The target is an Ldh family oxidoreductase from Klebsiella pneumoniae.

Target sequence: MKVSRETLHQLIANKLNAAGLTHNHADIIADVLVYADARGIHSHGAVRAEYYAERISKGGTNRHPTFSFEKTGPCSGILHADNAAGQVAAKMGMEHAIEIARQNGIAVVGIRRMGHSGAISYFTQQAARAGLIGLSLCQSD

Starting binder sequence: MKIFRLNLRLPNGTIISITSSSDDDDDDDVDVDNNGDGDIDVDLVKKLLKNHDMLVIAIKQPQ

All structures and binding outcomes described here are computed predictions, and none has been measured in an experiment.

## Design 1

D31E, L55I and Q61E versus the starting binder, our first incumbent: equivalent in predicted binding. In binder strand 3, I55 keeps leucine's backbone hydrogen bond and packing with target L137, and loop residue E61 rests on target I133 as glutamine did. E31, in another loop, loses the salt bridge to target R39 despite retaining the charge. The binder also shifts, releasing target Q139 and S140. The mutations are not kept.

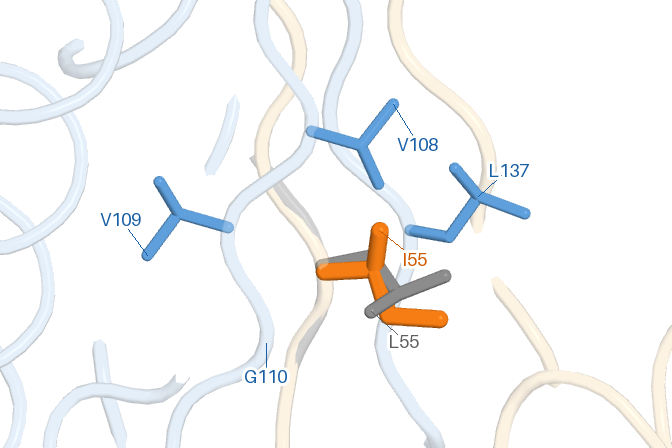
L55I beside target V108, V109, G110 and L137, with the old side chain gray, the new one orange and target residues blue. The close-ups each come from a single predicted structure, whose polar contacts are dashed; the text follows the consensus of the predictions, so the two can differ.

## Design 2

Relative to the incumbent, R5F with I59M makes the predicted interaction neither stronger nor weaker. In binder strand 1, F5 retains the backbone hydrogen bond to target C138 and adds packing against C138 and I120. In strand 3, M59 touches target I106 and I133, as isoleucine did. The extra nonpolar contact brings no net gain, so the incumbent stays.

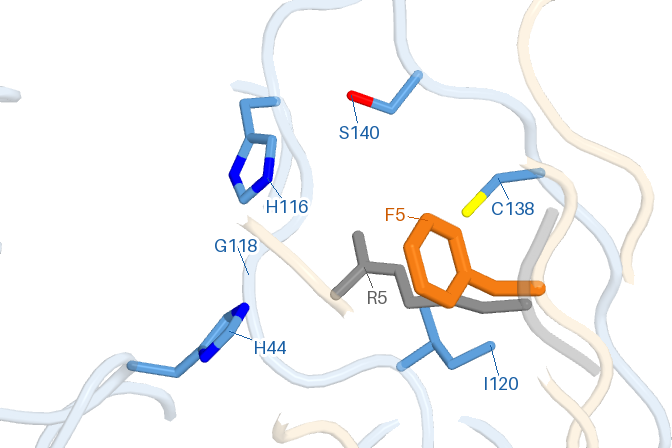
R5F with nearby target residues, including I120, C138 and S140.

## Design 3

According to the structural model, L10Y with L48V leaves binding unaffected. Tyrosine takes over leucine's contact with target I133 at the end of binder strand 1. In the binder's helix, L48 only grazes target L137, so the shorter valine has little to lose by falling out of reach. Neither mutation is retained.

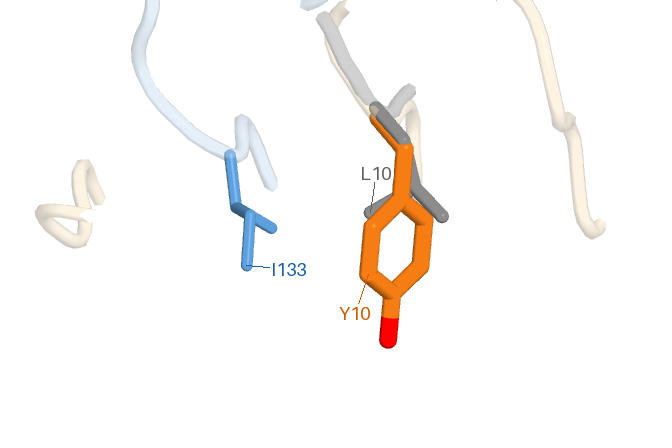
L10Y next to target I133.

## Design 4

D27N and V45I versus the incumbent: predicted to be equivalent. Binder loop position 27 gives up a marginal contact with target S43. In the helix, V45 packs against target L137, whereas the larger isoleucine merely brushes it. Neither contact appears essential, and the incumbent stands.

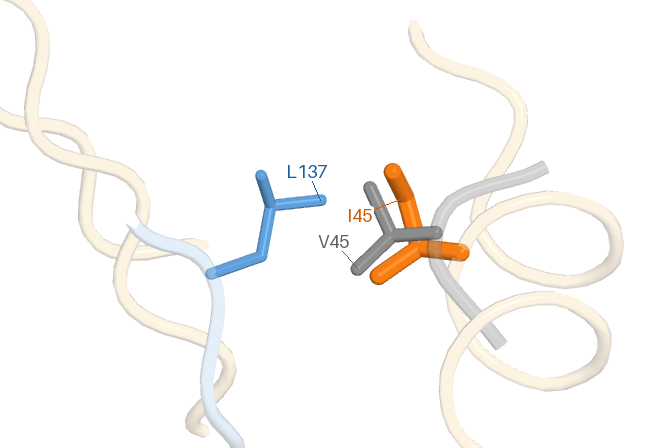
V45I next to target L137.

## Design 5

Relative to the incumbent, F4V with L10H neither strengthens nor weakens the modelled interaction. Both strand 1 positions lose their partners, target Q139 for position 4 and target I133 for position 10. The binder moves, breaking backbone bonds to target C138 and S140, while its M1, I3 and T14 find new packing that may compensate. The pair is set aside.

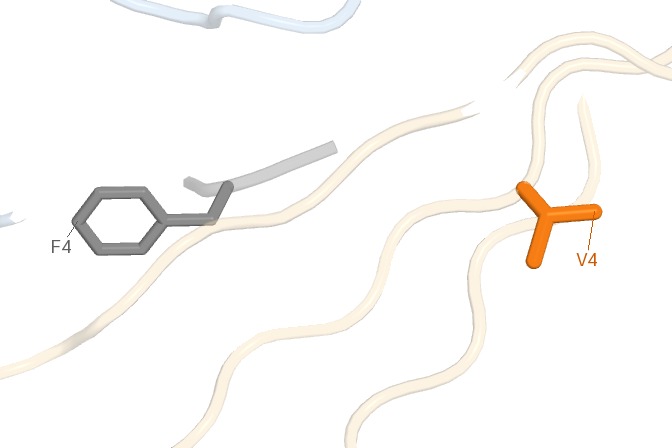
F4V, with the old binder overlaid on the new placement and no target residue near enough to draw.

## Design 6

According to the structural model, combining N7P, M54F and A58L decreases binding. In the incumbent, N7 hydrogen-bonds to target T124 and the backbone of S136, M54 fills a pocket that includes target A90, I111, M114 and F123, and A58 fits against target A97 and I98.

The mutant cannot be placed reliably and is discarded. Proline lacks the amide hydrogen used in strand pairing, and the larger residues may crowd their sites, but no single mutation can be blamed.

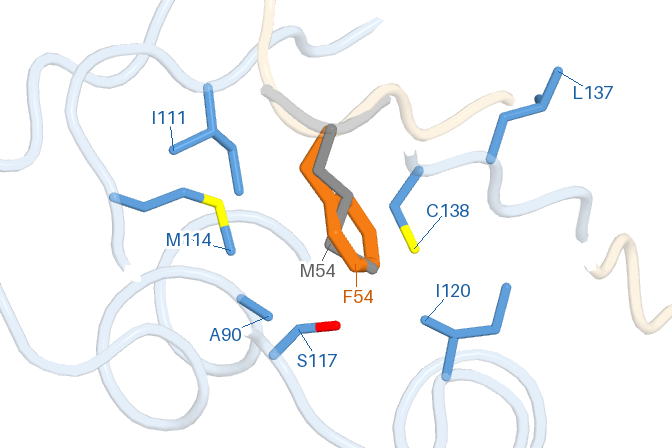
M54F among target residues including A90, I111, M114 and I120.

## Design 7

L8I and D29N versus the incumbent: equivalent, by prediction. In binder strand 1, I8 loses leucine's packing on target L135. Loop residue N29 exchanges glancing contacts with target I41 and S121 for a hydrogen bond to R39. The binder repositions, and new hydrogen bonds may offset the contacts lost near its N terminus. The incumbent is unchanged.

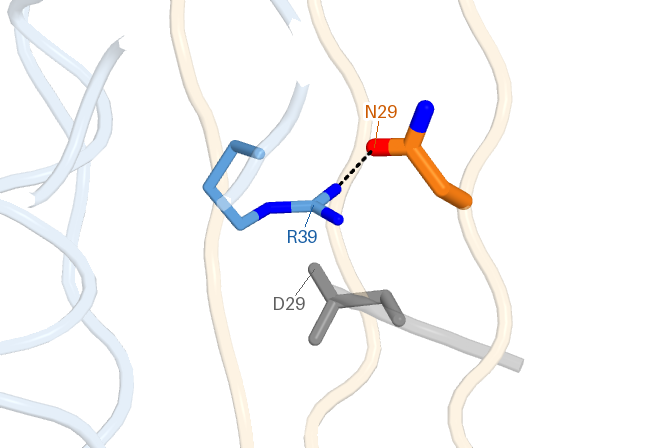
D29N near target R39, with the old binder overlaid on the new placement.

## Design 8

Relative to the incumbent, R5F, R9M and I57F together make the predicted interaction stronger. Binder R9, in strand 1, lies close to the like charge of target R39. Methionine removes that charge and keeps the packing on target T124, Q125 and A128, at the cost of a hydrogen bond to Y35. In strand 3, F57 reaches target L137 as well as V108 and L135, while F5 adds packing on target C138.

R5F brought no gain alongside I59M, which suggests that charge relief or fuller packing at 57 matters more, although neither is isolated. All three mutations enter the new incumbent.

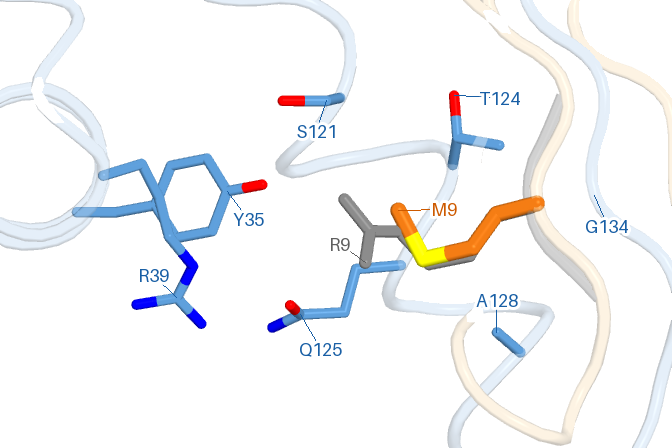
R9M with target residues including Y35, R39, T124, Q125 and A128.

## Design 9

According to the structural model, V42I with L55V increases binding. Binder helix position 42 has no lasting target contact before or after, and position 55 keeps its backbone bond to target L137. Elsewhere, binder L49 and N51 gain backbone hydrogen bonds to target Q139 and R112, respectively. Valine's preference for strands may help, but contacts at the mutated sites do not explain the gain. Both mutations are carried forward.

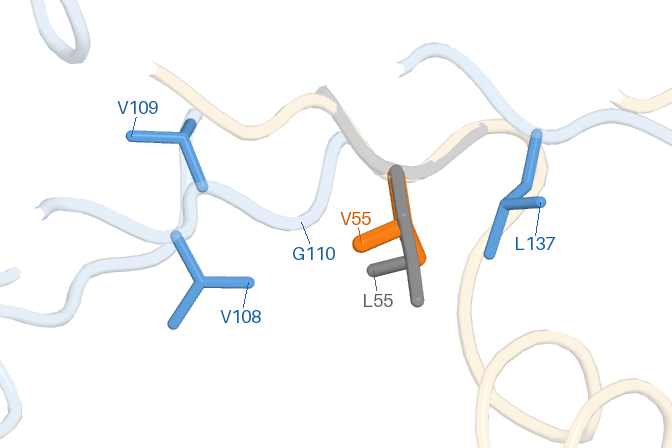
L55V beside target V108, V109, G110 and L137.

## Design 10

F4Y and H52F versus the incumbent: stronger in predicted binding. Binder Y4 lies against target Q139 as phenylalanine did. In the loop before strand 3, F52 gives up histidine's hydrogen bond to target R112, keeps the packing on I78, G110 and R112, and adds I111. Nonpolar coverage may be worth more here than the hydrogen bond, though Y4 could also contribute. This design becomes the incumbent.

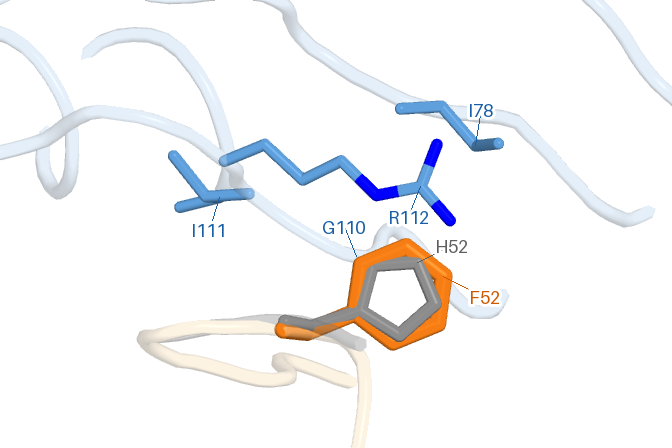
H52F against target I78, G110, I111 and R112.

## Design 11

Relative to the incumbent, L10Y with N51R strengthens the modelled interaction. The local contacts offer no clear reason: binder position 10 still packs on target I133, and helix position 51 still bonds through its backbone to target R112. Farther away, binder K2 gains a salt bridge to target D141. L10Y gave no advantage in design 3, which hints at N51R, but the background has changed since. Both are kept.

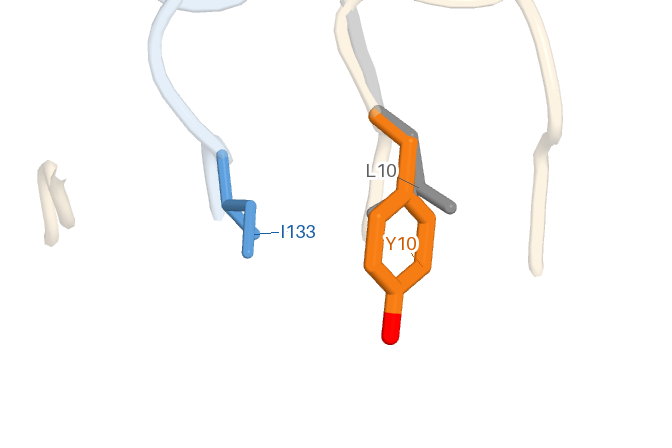
L10Y alongside target I133.

## Design 12

According to the structural model, I15S with I59M leaves binding unchanged. Position 15, in binder strand 2, makes no persistent target contact with either side chain. M59 keeps the contact with target I106 and adds packing on I133, without evident benefit. The incumbent remains.

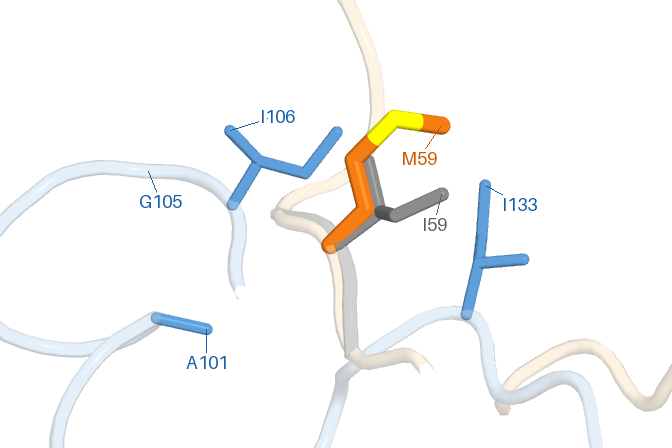
I59M with target A101, G105, I106 and I133.

## Design 13

N12D and S21I versus the incumbent: computed to be equivalent. One mutation adds a negative charge to a binder loop, and the other puts a hydrophobic residue in strand 2. Neither position engages the target before or after, which probably explains the tolerance. Neither mutation is adopted.

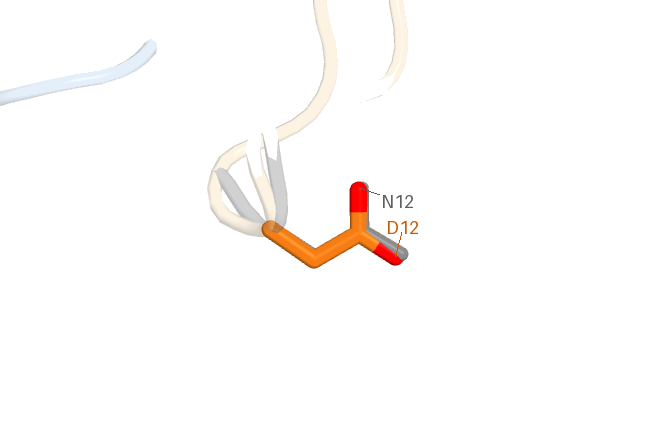
N12D, with no target residue close enough to show.

## Design 14

Relative to the incumbent, L49Y with V56F makes the predicted interaction far weaker. In the binder's helix, Y49 preserves packing on target L137, C138 and Q139. In strand 3, V56 touches target M94 and S136, but phenylalanine extends to A90, G93, I111 and F123 too.

Binder M54 meanwhile loses its contacts with target A90, I111 and F123. The ring seems to displace a well-seated neighbor, showing how a residue can gain contacts at the interface's expense. Y49 may share the blame, and both mutations are rejected.

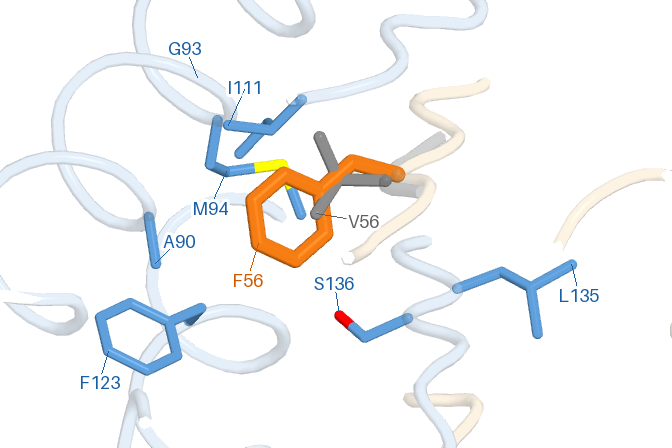
V56F among target residues including A90, G93, M94, I111 and F123.

## Design 15

According to the structural model, I40V with I59M has no effect on binding. Binder loop position 40 lacks a stable target contact in either form, and M59 again adds packing on target I133 to no apparent advantage. The incumbent holds.

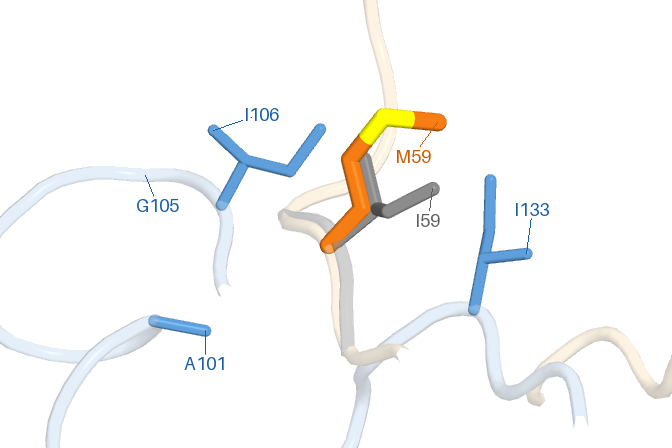
I59M beside target A101, G105, I106 and I133.

## Design 16

R51W and F57W versus the incumbent: predicted to be far weaker. In the incumbent, R51 makes a backbone bond to target R112, and F57 lies across target V108, L135 and L137. The mutant has no dependable binding arrangement, so its contacts cannot be interpreted. Tryptophan may be too large at 57, but the effect of W51 cannot be separated. Both are dropped.

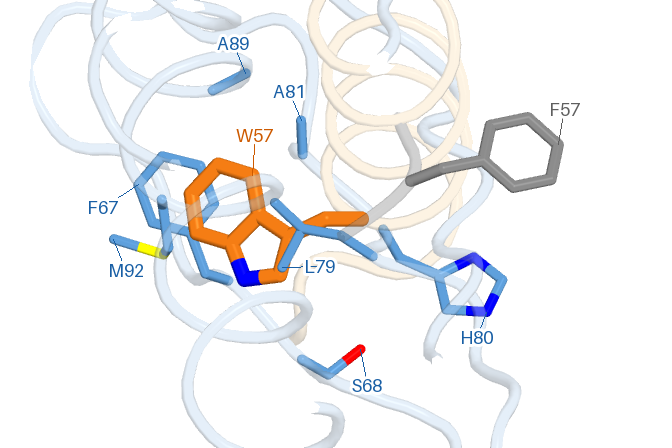
F57W, with the variant overlaid on the earlier design's placement and target residues including F67, L79, A89 and M92.

## Design 17

Relative to the incumbent, N7L with L8Y greatly weakens the modelled interaction. Binder position 7 loses its hydrogen bonds to target T124 and S136 along with its packing, and position 8 leaves target L135. The binder shifts, and its N terminus releases target Q139, S140 and D141. Leucine cannot reproduce asparagine's side-chain hydrogen bond, and tyrosine may fit poorly at 8, so either could unseat strand 1. The incumbent is retained.

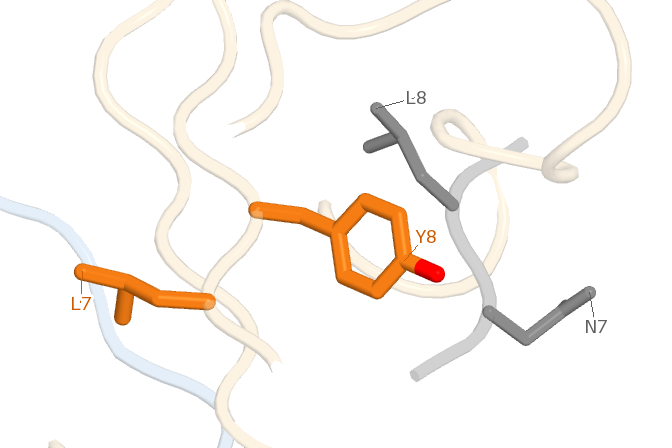
N7L and L8Y, with the old binder overlaid on the new placement and no target residue near enough to draw.

## Design 18

According to the structural model, S21I with I59M leaves binding unaffected. Binder position 21 still has no regular contact with the target, and M59 once more adds packing on target I133 while preserving the backbone bond to it. Isoleucine and methionine appear interchangeable at 59, and the incumbent stays.

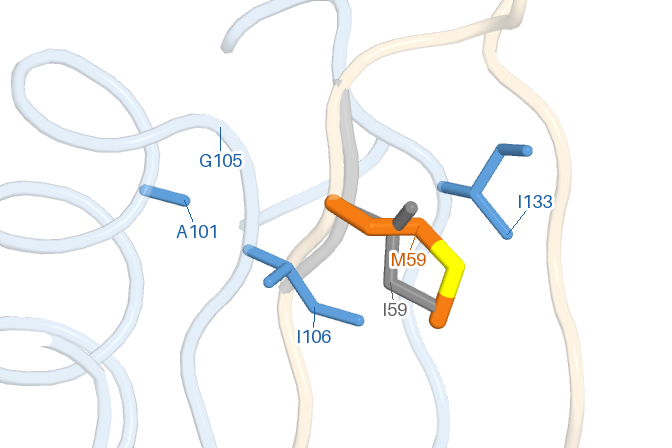
I59M near target A101, G105, I106 and I133.

## What the predictions favor

The best design overall is design 11, which carries F4Y, R5F, R9M, L10Y, V42I, N51R, H52F, L55V and I57F. It is predicted to bind far better than the starting binder, and its interface is modelled with confidence.

Final binder sequence: MKIYFLNLMYPNGTIISITSSSDDDDDDDVDVDNNGDGDIDIDLVKKLLKRFDMVVFAIKQPQ

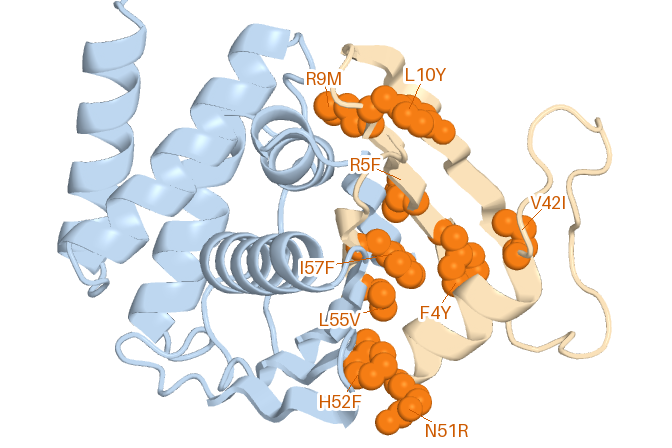
The whole final complex, with the target pale blue, the binder pale orange and side chains that differ from the start as orange spheres.

The predictions favor a binder that pairs its strands with the target's. Binder positions 3, 5, 7 and 9 make backbone bonds to target S140, C138, S136 and G134. Binder residues 53 to 60 pair with target G105 to I111 on one side and I133 to L137 on the other.

On this framework, the preferred side chains are mostly hydrophobic and matched to the available space. The binder does best with phenylalanine at 52 and 57, uncharged methionine at 9 near target R39, methionine in the pocket at 54, and compact residues at 55, 56 and 58. It retains leucines at 6, 8 and 49, and a polar N7 that bonds to target T124. Because the mutations came in groups, these individual preferences are inferences.

The predictions argue against combinations that put proline or leucine at binder position 7, or bulkier residues at 54, 56 and 58, or tryptophan at 51 and 57. Tyrosine at 8 or 49 is likewise suspect. Added bulk appears useful only where it preserves the strand pairing and leaves neighboring side chains in place.